The target is a nuclear transport factor 2 family protein from a Chloroflexota bacterium.

Target sequence: MPTDEELITSVVRDYYEGWYDADTDRMERALHADLVKRSSARDQGATLSFITKQQMVEYTGKGEGKEDGADRALDIDIQDLSGSIASVTVRTPVYDEYLHLVRTPDGWKIANALFRPLRTG

Starting nanobody, numbered sequentially along its chain: EVQLVESGGGLVQAGGSLRLSCVASGISSFEILMAWYRQPPGNERDWVATISNSGTDYADSVKGRFTVSRDNAKNTLYLQMNSLEPEDTATYYCWDEFLNIWGQGTLVTVSS

Computed backbone of the complex, before any changes:
């Protein structure tokens, strides 16, 4: 039987690899229906964006995240696991992202995401 | 495929106005958050203005003089620059935050 850590890592990979591969099925199963995804547009944090599960699935299907090179690199670090919730840090060459996952009857799902683009251009 | 193209830069006298445009091709995330940055000669890239689905925000140095706007039907971001000063001289870039992509820039030169 897979551990919760293995299941959480698999969900995070569905999210990122789904994005990179334009795979809407992987994106759909990774995200909680009530996803809140936000970003800080600048280091000073004045204005946040927000993105829903529906938008993430739509943008994935349009291939907006397609990536086949070195920028696919993922460093997934589970920061804490507390019963039915988890905190995960993901680092890529182009983003840092903090995730909160929740255990549901259908498995672990990403419920919150907060990311910042790295200005590597 | 996916790209951002700025235009509207040029030479202008202090006190003048310019309007910059950024056309986004193949980007649905355009509606989420777009920003203008500028890079003065010999300096680092500085934030100018942001427009998102939550509102707009401006650097203190441009408040009251610059206005960011967008036309989602045309996938075009605008920067209206009024009361230009020589310190506004820079290459101006648009940025799509979600995809983390930049345009190639448009040069604005403000002469005294």
């Amino acid at each position: 039987m897979p551990t919760d850590e293995e299941l959480i890592t698999s969900v995070v990979r569905d999210y990122y690899e789904g994005w990179y591969d334009a795979d809407t099925d992987r994106m759909e199963r990774a995200l909680h229906a009530d996803l809140v995804k936000r970003s800080s547009a600048r280091d000073q944090g004045a204005t946040l964006s927000f993105i829903t599960k529906q938008q993430m699935v739509e943008y994935t299907g349009k291939g907006e995240g397609k990536e086949d090179g070195a920028d696919r690199a993922l460093d997934i670090d589970i920061q804490d696991l507390s019963g039915s919730i988890a905190s995960v840090t993901v680092r890529t060459p182009v983003y840092d992202e903090y995730l909160h996952l929740v255990r549901t009857p259908d498995g672990w799902k990403i419920a919150n995401a907060l990311f910042r683009p790295l200005r590597t251009g | 495929e996916v790209q951002l193209v700025e235009s509207g830069g040029g030479l202008v006298q202090a006190g003048g106005s310019l309007r910059l445009s950024c056309v986004a091709s193949g980007i649905s995330s355009f509606e989420i958050l777009m920003a203008w940055y500028r890079q003065p000669p010999g300096n680092e890239r500085d934030w100018v203005a942001t427009i998102s689905n939550s509102g707009t925000d401006y650097a203190d140095s441009v408040k009251g003089r610059f206005t960011v706007s967008r036309d989602n039907a045309k996938n075009t971001l605008y920067l209206q620059m009024n009361s230009l000063e020589p310190e506004d001289t820079a290459t101006y870039y648009c940025w799509d935050e979600f995809l983390n992509i930049w345009g190639q820039g448009t040069l604005v030169t403000v002469s005294s």

Every structure and binding outcome here was predicted by computation, and none came from an experiment.

## Step 1: T50N

The first swap, T50N in the nanobody's CDR2, left predicted affinity essentially unchanged. Asparagine rested against target A41 just as threonine had, one small polar side chain standing in for another. Binder D57 gained hydrogen bonds to target T47, with no evident benefit. The starting design remained the template, the sequence on which the next swaps were made.

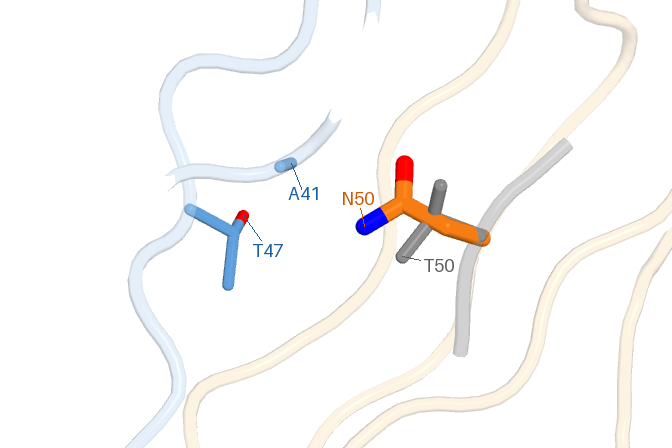
T50N near target A41 and T47, with the old side chain gray, the new one orange and target residues blue. Dashes in these pictures mark polar contacts in a single prediction; the discussion ignores those that don't recur across predictions.

## Step 2: G26N and E97N

With G26N in CDR1 and E97N in CDR3, the design came out ahead in the prediction. Binder position 26 only grazed target E64 before and after. At 97, asparagine kept glutamate's hydrogen bond to target S39 and its contact with P117, and added a bond to the S40 backbone. An amide can donate hydrogen bonds as well as accept them, which may have helped, though neither swap was isolated. Both entered the template.

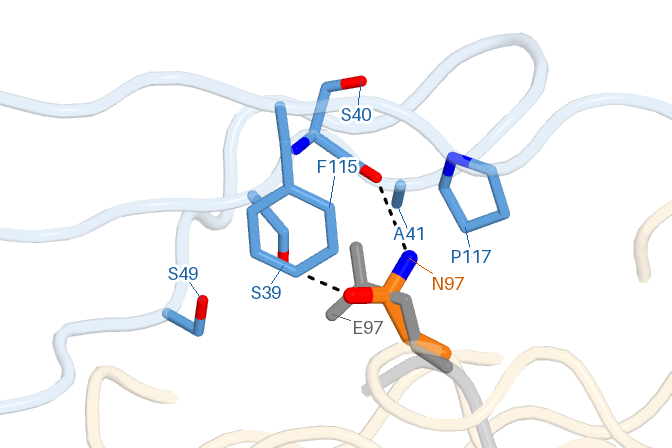
E97N among target S39, S40 and P117.

## Step 3: S54D and N100G

Pairing S54D in CDR2 with N100G in CDR3 made no real difference to predicted binding. Binder position 54 traded a hydrogen bond to the target's L48 backbone for a salt bridge with R38 and contact with F50. Glycine at 100 gave up bonds to the target's V94 and L118 backbones and hardly reached P117. Gains and losses may have cancelled, and the template stood.

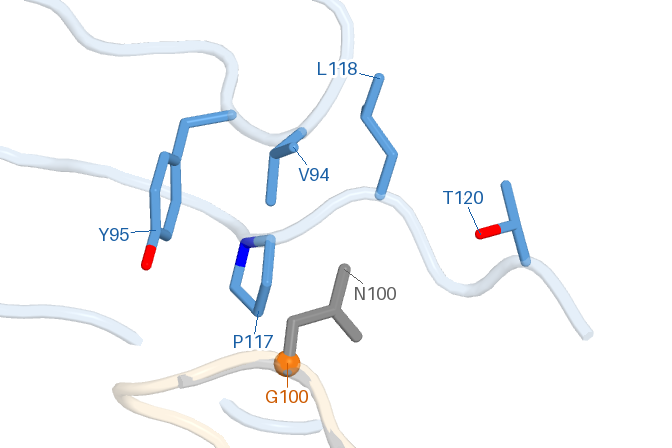
N100G beside target V94, P117 and L118.

## Step 4: S29W and T50M

S29W in CDR1, together with T50M, lowered predicted affinity. Tryptophan spread over target W19, Y59 and E64, where serine had made scant contact, and methionine reached target T47 as well as A41. But binder E31 lost its hydrogen bond to target Y59, and binder N97 its bond to S40. The added bulk may have displaced these neighbors. Neither swap was kept.

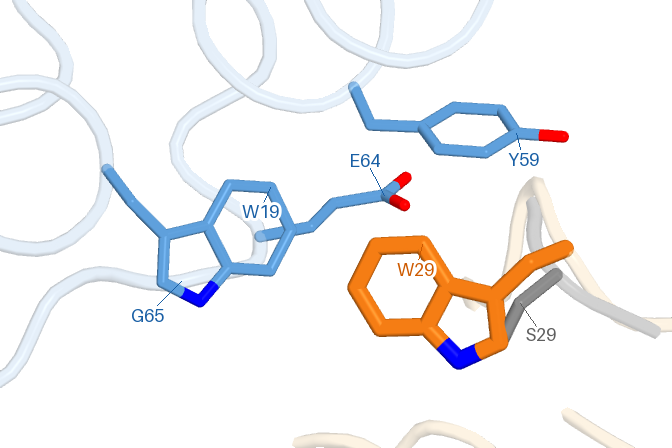
S29W against target W19, Y59 and E64.

## Step 5: I32V and N97E

The prediction came out level for I32V in CDR1 combined with N97E. Valine, a carbon smaller than isoleucine, still covered target I51 and Y59. The restored glutamate held target S39 but missed the S40 backbone, while binder S29 gained hydrogen bonds to target E64, perhaps compensating. The template did not change.

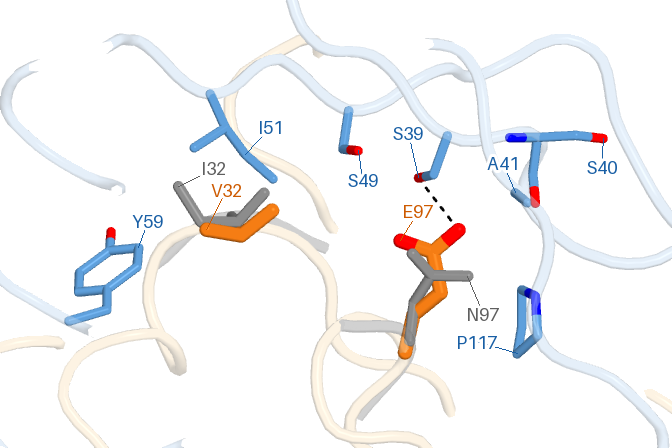
N97E and I32V with target S39, S40, I51 and Y59.

## Step 6: N97E and F98L

A variant carrying N97E and F98L, both in CDR3, was predicted to bind about as well as the template. Glutamate bonded to target S39 and S49 instead of S39 and S40. Leucine lost phenylalanine's contacts with target K37 and M56 but stayed in the hydrophobic pocket of W19, I51, Y59 and F115, which apparently did not need an aromatic ring. The pair was set aside.

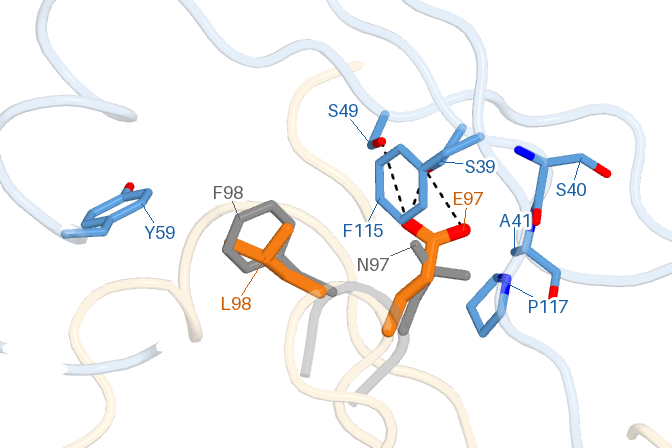
F98L and N97E near target S39, S49, Y59 and F115.

## Step 7: I27H and N53I

I27H in CDR1 and N53I in CDR2 gave a design expected to be a weaker binder. Position 27 stayed at the fringe of target E64. Binder N53 had lain against target F50 and bonded to its backbone, whereas isoleucine, whose side chain cannot hydrogen-bond, found no lasting contact. Binder S52 and S54 also let go of the target's L48 backbone, so a loosened CDR2 was the likelier cause. Both swaps were dropped.

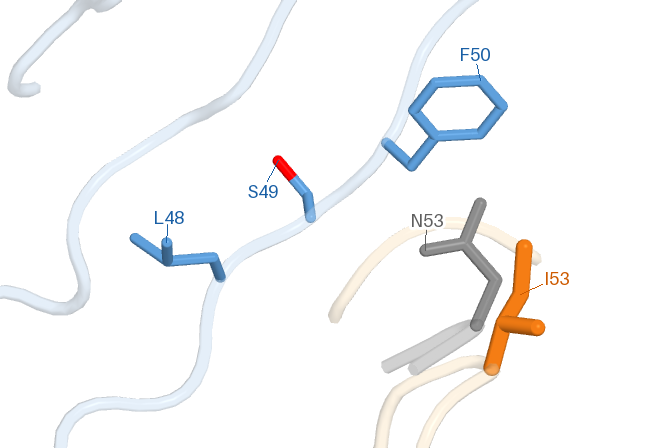
N53I beside target L48, S49 and F50.

## Step 8: S28L and D57T

The design with S28L in CDR1 and D57T in CDR2 came out behind in the prediction. Serine's hydroxyl had bonded to target K62 and E64; leucine lay against E58, Y59 and K62 but kept only the backbone bond to E64. Threonine lost aspartate's bond to the target's A46 backbone. Either missing polar link could have mattered, and the template was retained.

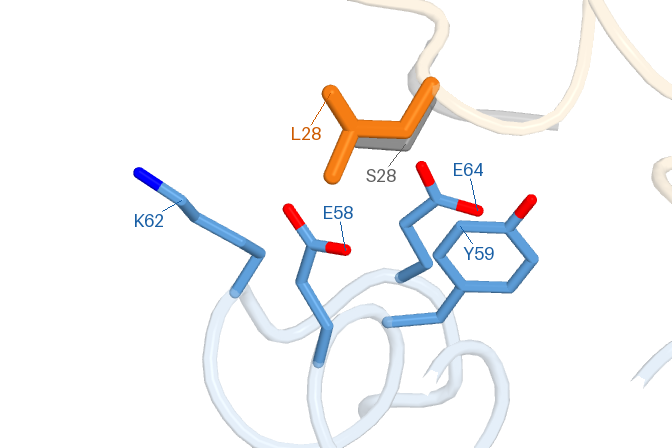
S28L among target E58, Y59, K62 and E64.

## Step 9: N53W and F98N

Predicted affinity was far lower with N53W and F98N. The complex could not be modelled reliably, so only the old contacts offered clues. Binder N53 had bonded to the target's F50 backbone, and binder F98 had filled the hydrophobic pocket. A bulky ring at the first site and a polar amide at the second were both plausible mismatches. Neither went forward.

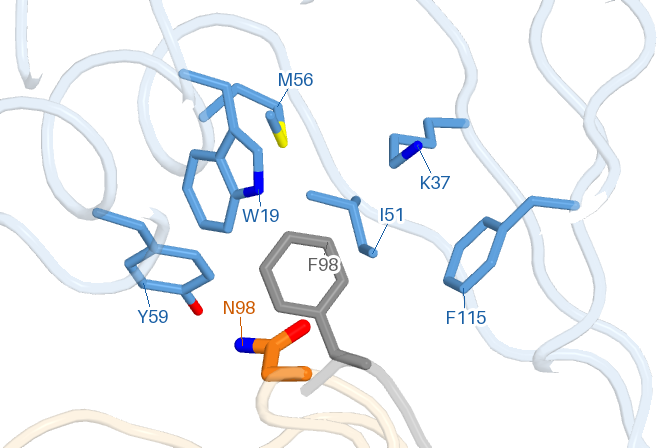
F98N, laid onto the earlier design's pose, with target W19, I51, Y59 and F115.

## Step 10: D57I

On its own, D57I was predicted to bind worse. Aspartate had touched target G45 and bonded to the A46 backbone, while isoleucine merely leaned on A46. Binder S52 and N53 also lost their bonds to the target backbone, suggesting that a polar anchor at 57 helped seat the rest of CDR2. The template kept its aspartate.

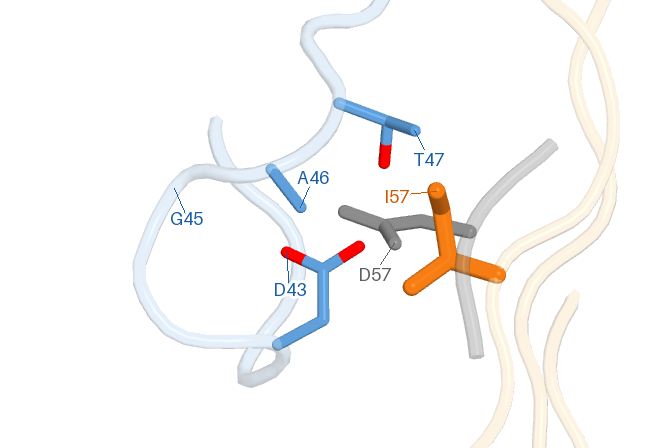
D57I next to target G45, A46 and T47.

## Step 11: N100S

N100S left the design on a par with the template in the prediction. Serine replaced asparagine's bonds to the target's V94 and L118 backbones with a bond to the R119 backbone. As with glycine earlier, asparagine's particular contacts seemed dispensable, but the swap offered no advantage and was not adopted.

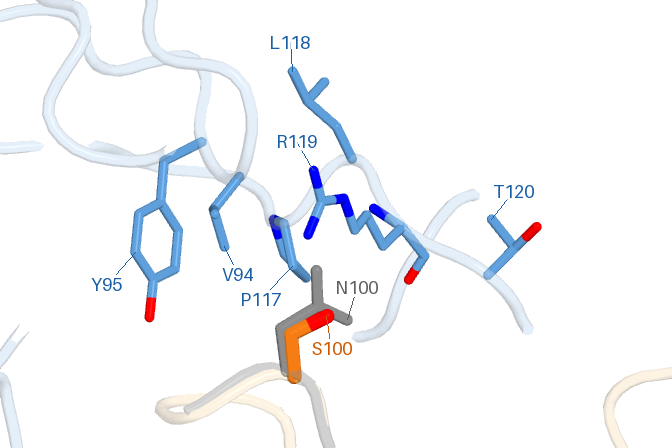
N100S near target V94, L118 and R119.

## Step 12: N100H

With N100H at the same position, predicted affinity was lower. Histidine pressed against target V94, P117 and T120 without hydrogen-bonding, and binder N97 slipped off P117. Since glycine had been tolerated, lost bonds alone were an unlikely explanation; the ring may have been too large. N100 stayed.

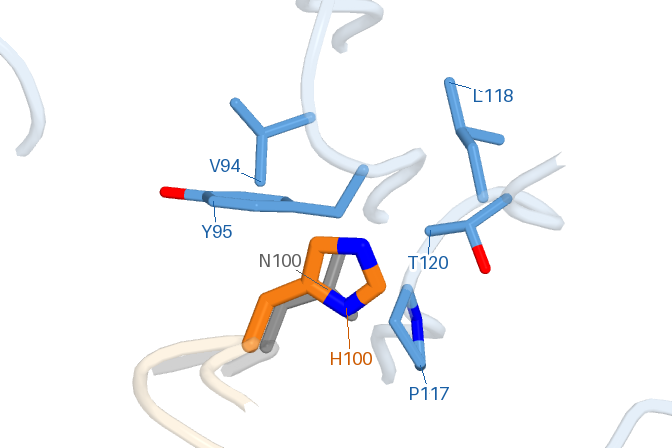
N100H against target V94, P117 and T120.

## Step 13: T50R and S52N

Two CDR2 swaps, T50R and S52N, produced what was expected to be a weaker binder. The long arginine lay along target Q44 and T47 instead of A41, with no salt bridge to satisfy its charge. Asparagine touched target T47 but lost serine's bond to the L48 backbone, as did binder S54. Crowding may have shifted the loop, and both swaps were discarded.

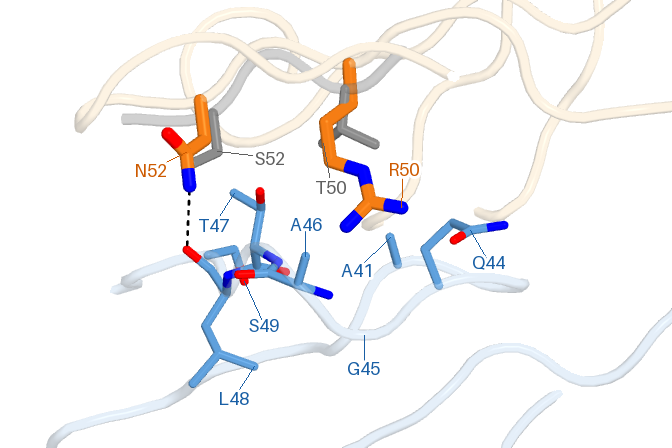
T50R and S52N near target A41, Q44, T47 and L48.

## Step 14: S28F and N97R

S28F with N97R came out far behind in the prediction. No trustworthy arrangement of the complex emerged. Binder S28 had bonded to target K62 and E64, and binder N97 to target S39 and S40. Both small polar residues became much larger ones that may not have fitted, though their effects could not be separated. The template carried on.

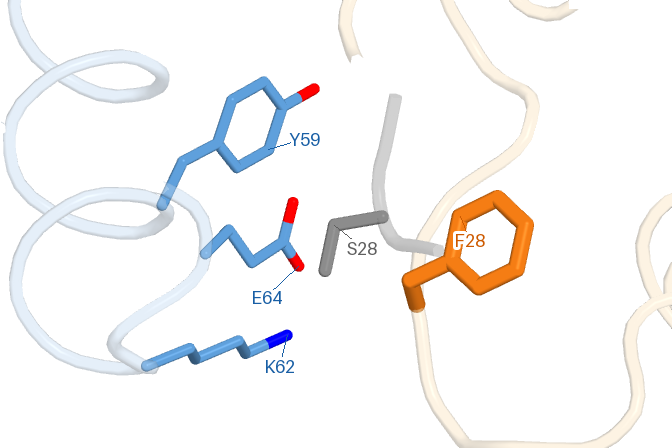
S28F, laid onto the earlier design's pose, with target Y59, K62 and E64.

## Step 15: D57K and L99D

After D57K and the CDR3 swap L99D, the nanobody was predicted to bind worse. Lysine lost the bond to the target's A46 backbone. Aspartate at 99 gave up leucine's contact with target W19 and put a negative charge beside the target's acidic E64. Repulsion may explain why binder S28 also lost side-chain bonds to target K62 and E64, although S29 picked up E64. Neither swap was retained.

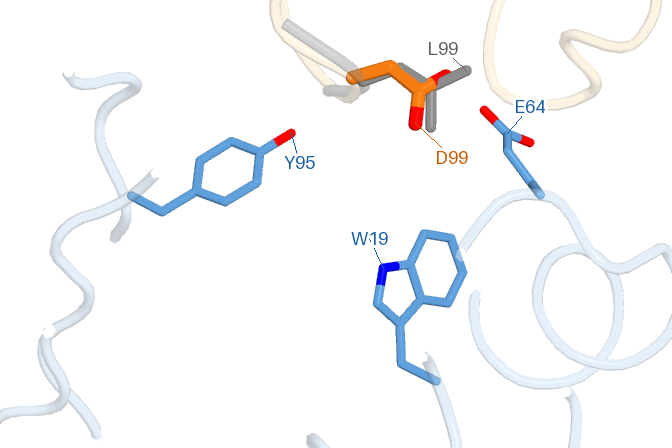
L99D beside target W19, E64 and Y95.

## Step 16: F98L

F98L, this time alone, raised predicted affinity. Leucine again kept target W19, I51, Y59 and F115 and the backbone bond to Y95, while releasing K37 and M56. Binder N97 shifted from target P117 to F115. The contacts did not clearly explain the gain, though leucine may have fitted more comfortably. Comparison with step 6 suggested that N97E had masked the benefit there. F98L joined the template.

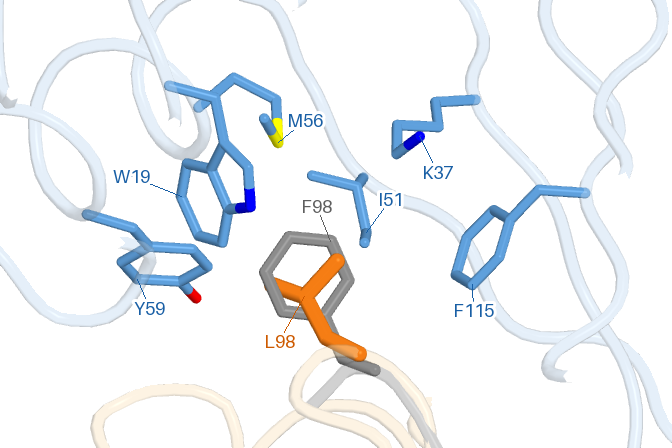
F98L among target W19, I51, Y59 and F115.

## Step 17: T50N and S52D

T50N combined with S52D was predicted to bind better. Asparagine settled against target A41, which threonine now only brushed. Aspartate exchanged serine's bond to the target's L48 backbone for a bond to T47 and contact with S49. The binder's framework Y37 gained hydrogen bonds to target R119 and the A41 backbone, losing its bond to R42. T50N had been neutral in step 1, hinting at a role for D52, but the template had changed since. Both swaps were kept.

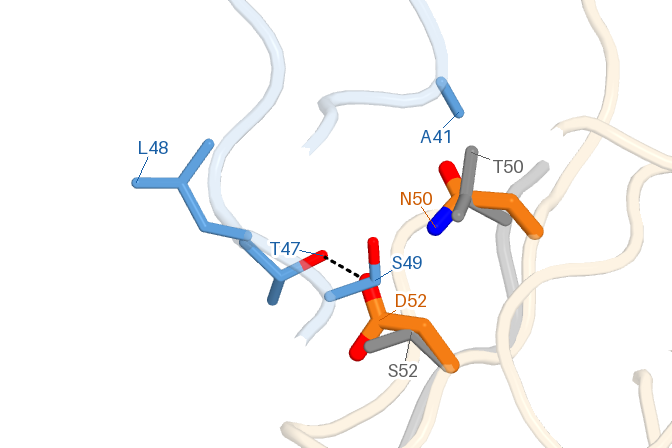
S52D and T50N with target A41, T47, L48 and S49.

## What the predictions favored

The best design carried G26N, T50N, S52D, E97N and F98L. Its interface was modelled with confidence, and its predicted affinity was far higher than at the start.

Final sequence: EVQLVESGGGLVQAGGSLRLSCVASNISSFEILMAWYRQPPGNERDWVANIDNSGTDYADSVKGRFTVSRDNAKNTLYLQMNSLEPEDTATYYCWDNLLNIWGQGTLVTVSS

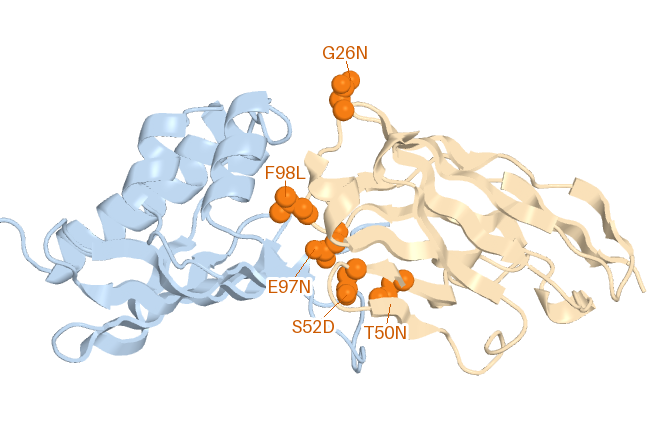
The final complex, with the target pale blue, the binder pale orange and side chains that differ from the start as orange spheres.

The predictions favored a hydrophobic center, with binder L98 in the pocket of target W19, I51, Y59 and F115, flanked by binder I32 and L99. Leucine was preferred to phenylalanine at 98, and valine appeared acceptable at 32. Binder L33 and W95 covered target A41 and framework residues met R42 and R119, though none of these was varied.

Around that center, they favored compact polar side chains on the binder: S28 for target K62 and E64, N97 for S39, N50 beside A41, D52 for T47, N53 for the F50 backbone, and D57 for the A46 backbone and a salt bridge with R42. Position 100 accepted asparagine or something smaller.

The clearest swaps to avoid, each tested alone, were isoleucine at 57 and histidine at 100. Paired swaps gave less certain warnings against bulky or hydrophobic residues at binder 28, 29, 50 and 53, arginine at 97, a polar residue at 98, and a negative charge at 99 beside target E64.